The target was a carrier domain-containing protein from Mesobacillus zeae, possibly a single domain of it. Its site was a largely helical, hydrophobic patch bordered by acidic residues.

Target sequence: MDFDIPAGGLYLDTKLKDIDISVLKDVISSFSQDYKPRNDISMNDHLVDDLGIDSIALISLVISLEDHFHINITDDMMVPENFETVSSVSIMINTLLERLHG

The starting design, an 88-residue minibinder: SKEEEIERKMIKRLKFFISFLIKEKAKEYPPEEVEKVIEIVQEDIEKAAKLLSKRYGVPISEEALEEVKEEKAEEAKEVFEEKKKKLQ

Folding the sequences together gives this model.
Amino acid sequence: MDFDIPAGGLYLDTKLKDIDISVLKDVISSFSQDYKPRNDISMNDHLVDDLGIDSIALISLVISLEDHFHINITDDMMVPENFETVSSVSIMINTLLERLHG
Amino acid sequence: SKEEEIERKMIKRLKFFISFLIKEKAKEYPPEEVEKVIEIVQEDIEKAAKLLSKRYGVPISEEALEEVKEEKAEEAKEVFEEKKKKLQ
């Protein structure tokens, strides 16, 4: 089951703006401790505690996210809450894409 | 200059990732092991600086790197002291 539930009541309209969750999970999978496959990654997984992404892997993850989604993660987004879970990362990326594309 | 702006952003990112590391290690290590965490922090600062410099093509000066190490050692001590107070 794909995780495709955005916040709010305009589900179909916001889904057109949402990032491809399978791409996000593929990127995160490549930095997980055991190369946990995309289908085994939950949106509620903690990057460190559940996926084993250490601080060095987190740096590489940030670089890879910027490359795959064509974004620059700005200083105001470099806060711990944005890197807590897979869902936190997804929300951050969507916010940055909305800033770029409106 | 562009290189100075890139270095400043790299240093901000370095500091963020190390603060993230310190907070995660504070969940894992008891307060009496803070010196072990500081050793990990100093090793990871070196590794992180190399990754960032390689990716963005700009070196982080050794003076800036030493300042980050000193700052993060003090931050680790502060974080673990706060943990110790909460366990009382």

All structures and binding changes described here were computed, and none was measured in the lab.

At the start, the binder's first helix laid Phe16, Phe17 and Phe20 across the target's Val48, Leu58, Ile59, Val62, Met78, Val79, Pro80 and Phe83. Binder Lys12 and Arg13 formed salt bridges with target Asp75 and Glu66, while the second helix ran past target Ile56, Ile59 and Ile63. Each mutant was made from, and compared with, the current lead. All edits are in the binder.

Phe20Leu scored above the starting design and became the current lead. The phenylalanine had rested on target Val48 and Leu58, whereas the leucine met Pro80. Binder Arg13 traded its hydrogen bond to target Asn72 for packing on Met78, and the hydrogen bonding to target Ser55 passed from Asp44 to Leu21 and Glu24. The smaller side chain may have let the helix settle differently.

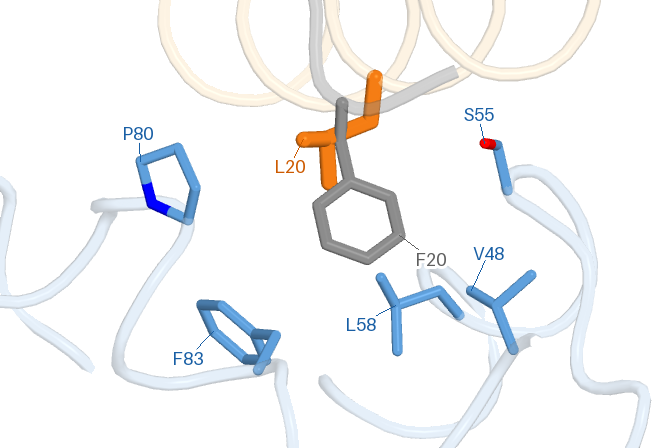
Phe20Leu near target Val48, Leu58 and Pro80, with the old side chain gray, the new one orange and the target's residues blue. Dashes in these pictures mark polar contacts in a single prediction; only those that persist from model to model count as bonds in the text.

A mutant combining Phe17Leu, Leu20Ile and Glu24His was predicted to bind more weakly and was dropped. Leu17 kept the phenylalanine's hydrophobic partners, but Ile20 left target Pro80 for Leu58, and His24 lay against Val48 in place of the glutamate's hydrogen bond to Ser55. No single edit could be blamed.

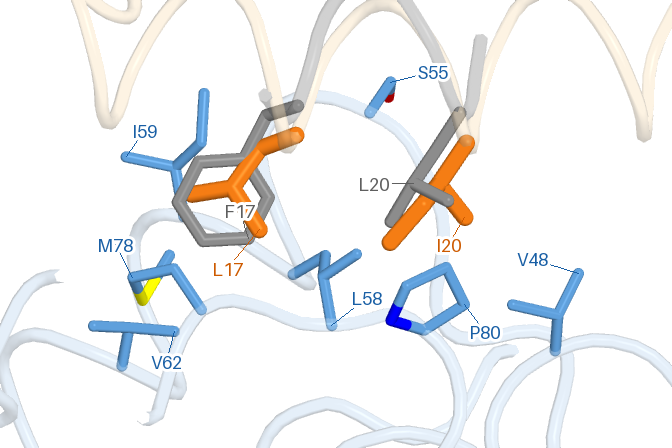
Phe17Leu and Leu20Ile among target Leu58, Ile59, Met78 and Pro80.

With Lys9Arg, predicted binding was unchanged. The lysine had only grazed target Asn72, and the arginine brushed Asn72 and Asp75 without forming a salt bridge, so the lysine stayed.

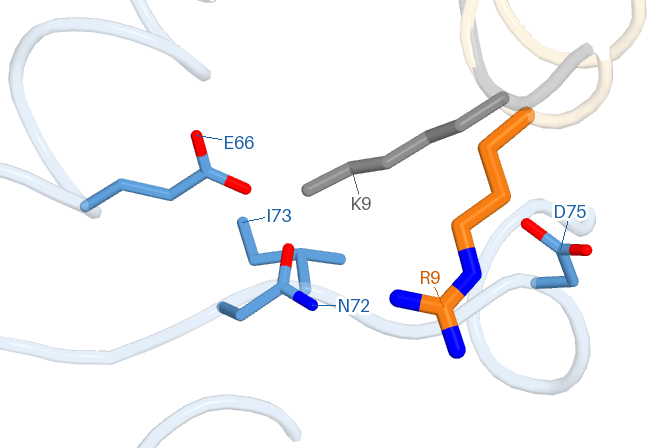
Lys9Arg beside target Asn72 and Asp75.

Leu21Gly improved predicted binding and was carried forward. The leucine had packed against target Ser55 and made a backbone hydrogen bond there, while the glycine hardly reached it. Binder Glu24 also lost Ser55 and moved near the like-charged Asp49, but Phe17 gained target Phe83. Removing bulk beside the small, polar serine may have helped the neighbouring ring seat more fully.

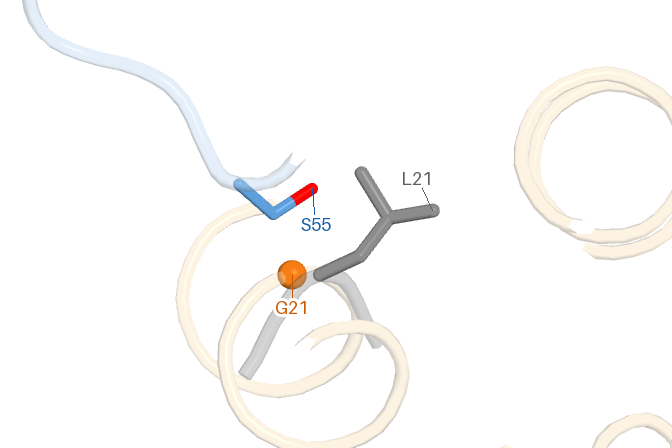
Leu21Gly next to target Ser55.

Lys12Phe scored level with the current lead and was not kept. A salt bridge to target Asp75 gave way to ring packing on Asp75 and Met78, apparently an even exchange.

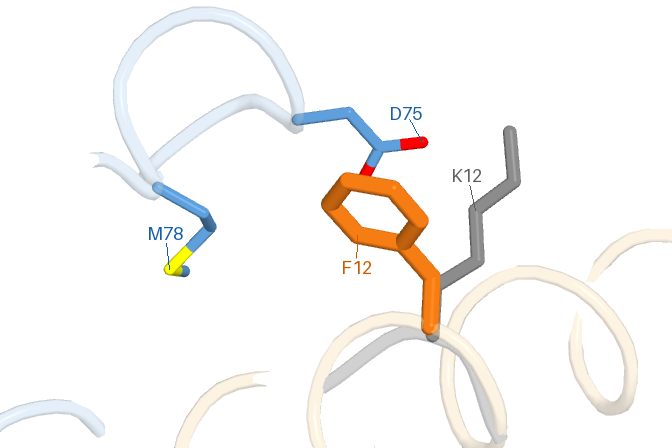
Lys12Phe with target Asp75 and Met78.

Lys12Phe together with Leu51Ile and Arg55His was predicted to bind more tightly, and all three edits entered the current lead. Phe12 again covered target Asp75 and Met78, and binder Arg8 took over the salt bridge to Asp75. Ile51 added light contact with target Ile59 and Ile63. His55 stayed on Ile63 but gave up the arginine's salt bridge to Asp67, and binder Tyr56 lost its hydrogen bond to Glu66. Since Lys12Phe alone had been neutral, the gain probably needed one or both second-helix edits.

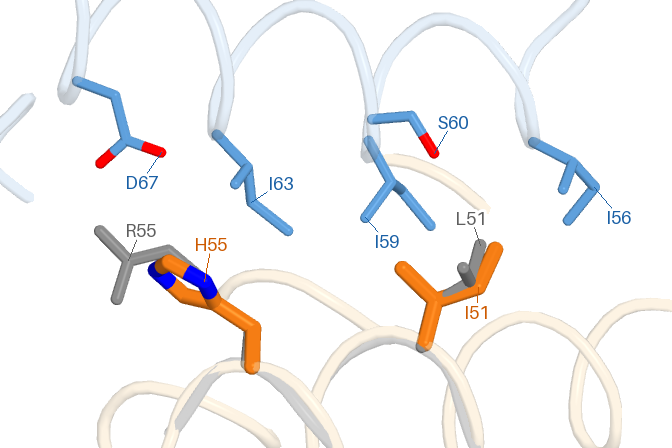
Leu51Ile and Arg55His facing target Ile59, Ile63 and Asp67.

Ile18Leu made no difference to predicted binding and was set aside. The isoleucine had only skimmed target Ile56, so there was little to lose when the leucine drew away.

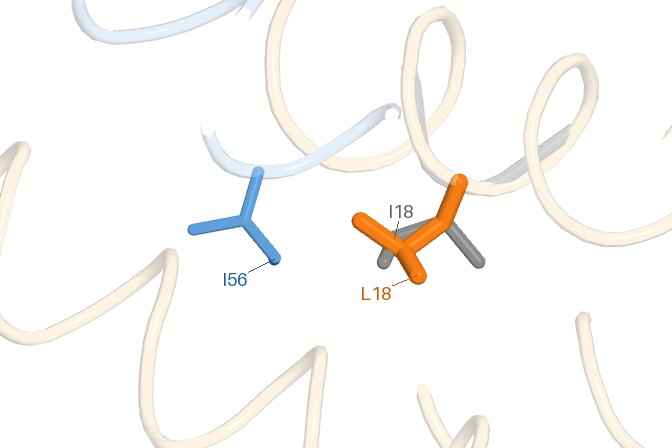
Ile18Leu near target Ile56.

Predicted binding held steady with Ile51Val, which was not adopted. The shorter valine lost a faint contact with target Ile56 but still brushed Ile59, Ser60 and Ile63, suggesting that the extra methyl group contributed little.

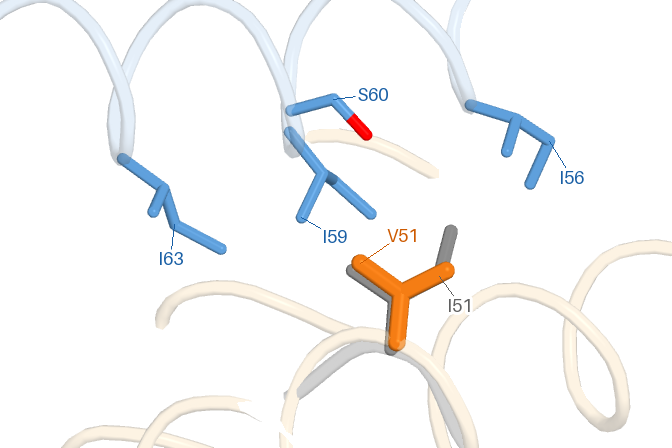
Ile51Val opposite target Ile56, Ile59, Ser60 and Ile63.

Ala48Gly scored about the same as the current lead, which kept its alanine. Both residues sat at the fringe of target Ile56 and Ile59, with little packing at stake.

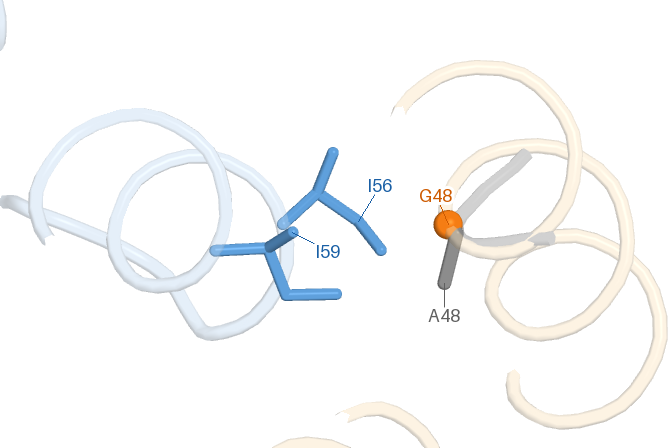
Ala48Gly beside target Ile56 and Ile59.

Phe12Met, Phe17Trp and Leu52Met together reduced predicted binding and were discarded. Met12 kept target Asp75 but no longer reached Met78, Met52 loosened the leucine's hold on Ile59, and binder Arg8 lost its salt bridge. Trp17 met the same residues as the phenylalanine. Thinner packing by the flexible methionines was a plausible cause, though the larger ring could not be ruled out.

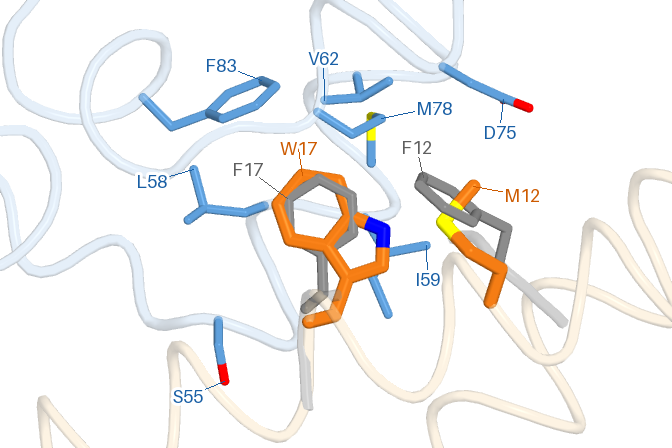
Phe17Trp and Phe12Met with target Leu58, Ile59, Asp75, Met78 and Phe83.

The mutant carrying Lys9Leu, Arg13Lys and Phe16Ile scored far below the current lead. Phe16 had spanned target Met78, Val79, Pro80 and Phe83, but the isoleucine reached only Met78, and binder Phe17 lost Phe83 too. Lys13 kept the salt bridge to target Glu66 while exchanging a hydrogen bond to the Ile73 backbone for one to Asn72. Leu9 could not make the hydrogen bond to Asn72 that Lys9 had by now formed. The lost aromatic packing seemed the likeliest cause, although it was never tested alone.

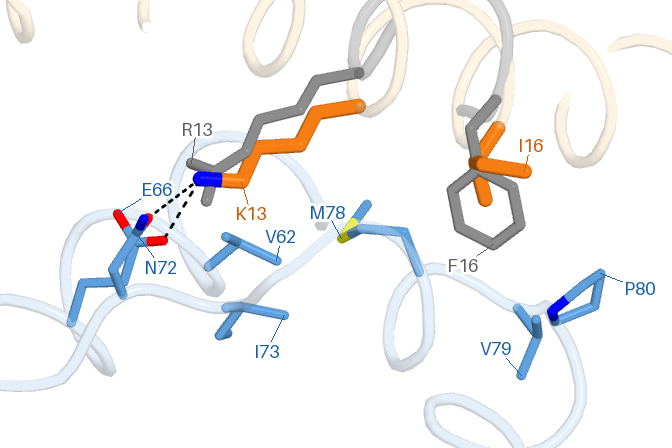
Arg13Lys and Phe16Ile with target Glu66, Ile73, Met78, Val79 and Pro80.

Phe12Arg, Phe17Leu and Leu52Tyr, made together, were predicted to bind much more weakly and were rejected. Arg12 replaced binder Arg8 in the salt bridge to target Asp75 but left Met78 uncovered. Leu17 retained Leu58, Ile59 and Val62 while losing Met78 and Phe83. The bulkier Tyr52 extended from Ile59 to Ile63, and binder Lys47 and Ala48 gained packing nearby. These gains may have been outweighed by the loss of both rings from Met78.

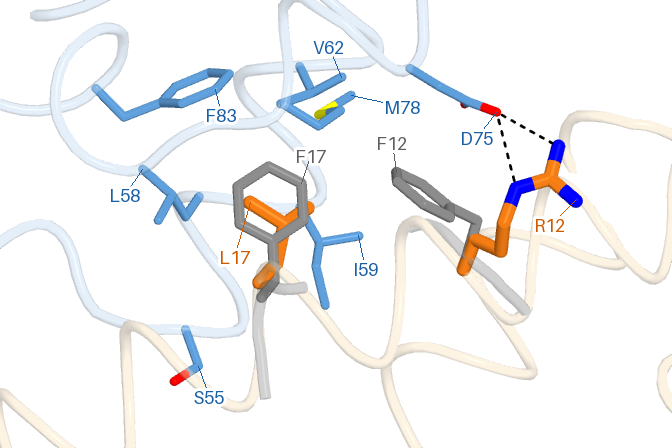
Phe17Leu and Phe12Arg with target Ile59, Val62, Asp75, Met78 and Phe83.

Arg8Asn left predicted binding unchanged and was not taken up. The asparagine made no lasting contact with the target, so the arginine's salt bridge to Asp75 appeared dispensable, as charge pairs at the edge of an interface often are.

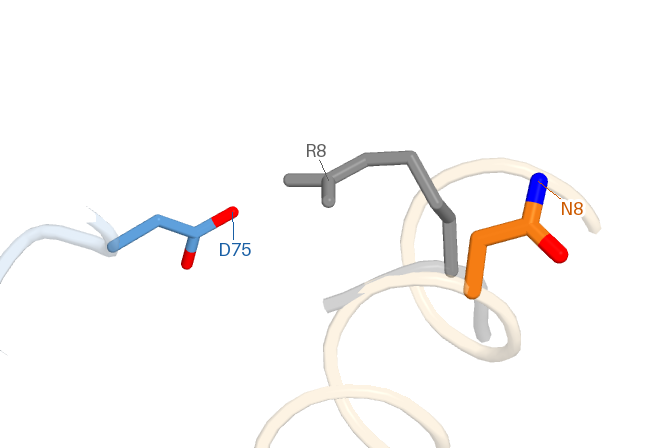
Arg8Asn near target Asp75.

Pro30Asp scored on a par with the current lead, and the proline remained. Neither residue at this loop position engaged the target.

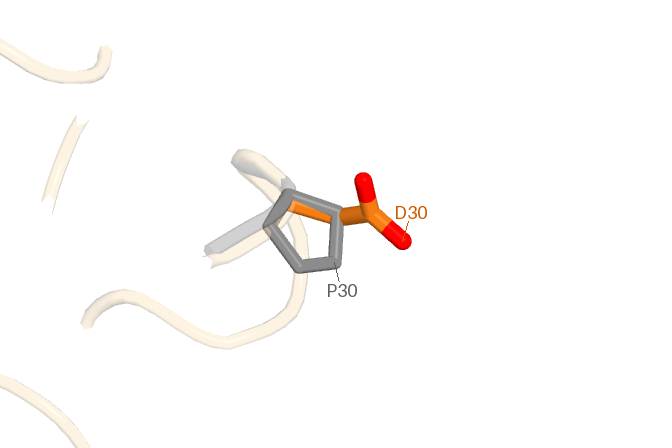
Pro30Asp, with no target residue close enough to be drawn.

For Glu24Tyr, predicted binding was essentially the same, and the edit was not kept. The tyrosine preserved the packing on target Val48 and removed the negative charge near Asp49, which suggested that this repulsion had cost little.

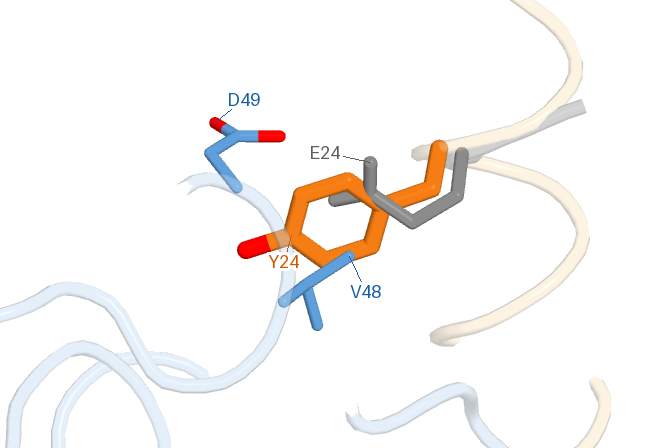
Glu24Tyr beside target Val48 and Asp49.

Glu24Met likewise matched the current lead in predicted binding and was left out. It too removed the charge near target Asp49, and it packed on Ser55 as well as Val48. This edge of the site seemed indifferent to added hydrophobic contact.

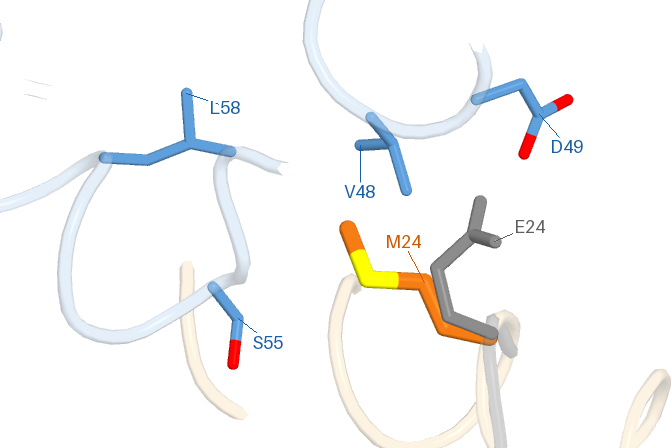
Glu24Met with target Val48, Asp49 and Ser55.

Combining Lys9Arg, Leu20Gln and Leu52Lys sharply reduced predicted binding, and the mutant was dropped. The contacts did not explain the loss: the edited residues still met target Asn72, Pro80 and Ile59, respectively, and binder Arg13 and Tyr56 gained hydrogen bonds. Lys9Arg had been neutral in an earlier lead, so suspicion fell on the other edits, which put polar or charged groups against hydrophobic surface that could not compensate them for lost water.

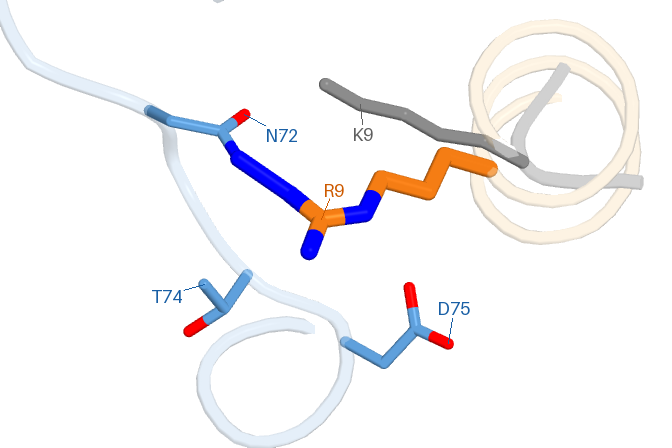
Lys9Arg near target Asn72, Thr74 and Asp75.

Phe17Tyr scored about even with the current lead and was not retained. The ring stayed on target Leu58, Ile59, Val62 and Met78 but lost Phe83, while binder Ile51 closed in on Ile59 and Arg8 lost its salt bridge. The hydroxyl was apparently tolerated, and contact between this position and Phe83 was not essential.

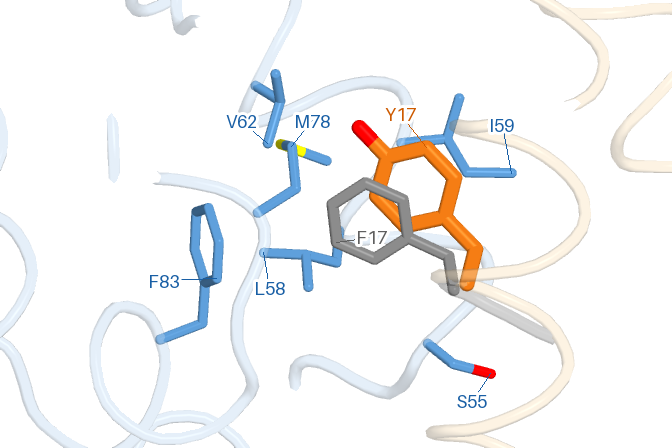
Phe17Tyr among target Leu58, Ile59, Val62, Met78 and Phe83.

The best design therefore carried Lys12Phe, Phe20Leu, Leu21Gly, Leu51Ile and Arg55His. It scored far above the starting design, and its interface was predicted with confidence.

Final sequence: SKEEEIERKMIFRLKFFISLGIKEKAKEYPPEEVEKVIEIVQEDIEKAAKILSKHYGVPISEEALEEVKEEKAEEAKEVFEEKKKKLQ

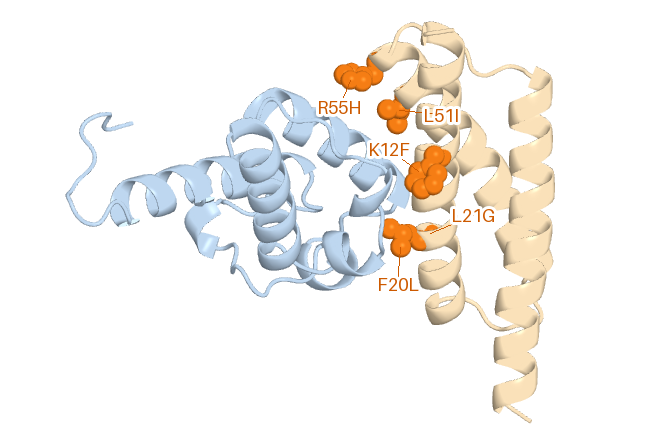
The whole final complex, with the target pale blue, the binder pale orange and the side chains that differ from the start as orange spheres.

Overall, the predictions favored a hydrophobic core carried by the binder's first helix: Phe16 across target Met78, Val79, Pro80 and Phe83, and phenylalanine or tyrosine at position 17 against Leu58, Ile59, Val62 and Met78. Beside these rings, less bulk did better, with leucine at 20 on target Pro80 and glycine at 21 facing Ser55. Binder Arg13 tied this core to target Glu66 and the Ile73 backbone. The second helix supplied Leu52 on target Ile59, while Phe12, Ile51 and His55 helped as a set.

The predictions argued against replacing the rings at binder positions 16 and 17 with aliphatic side chains, uncovering target Met78, or putting polar residues at 20 and 52, although each warning came from mutants with several edits. The substitutions tried singly at binder positions 8, 9, 18, 24, 30, 48 and 51 changed little. Neither the salt bridge to target Asp75 nor relief of the like charge near Asp49 appeared to matter much for predicted binding.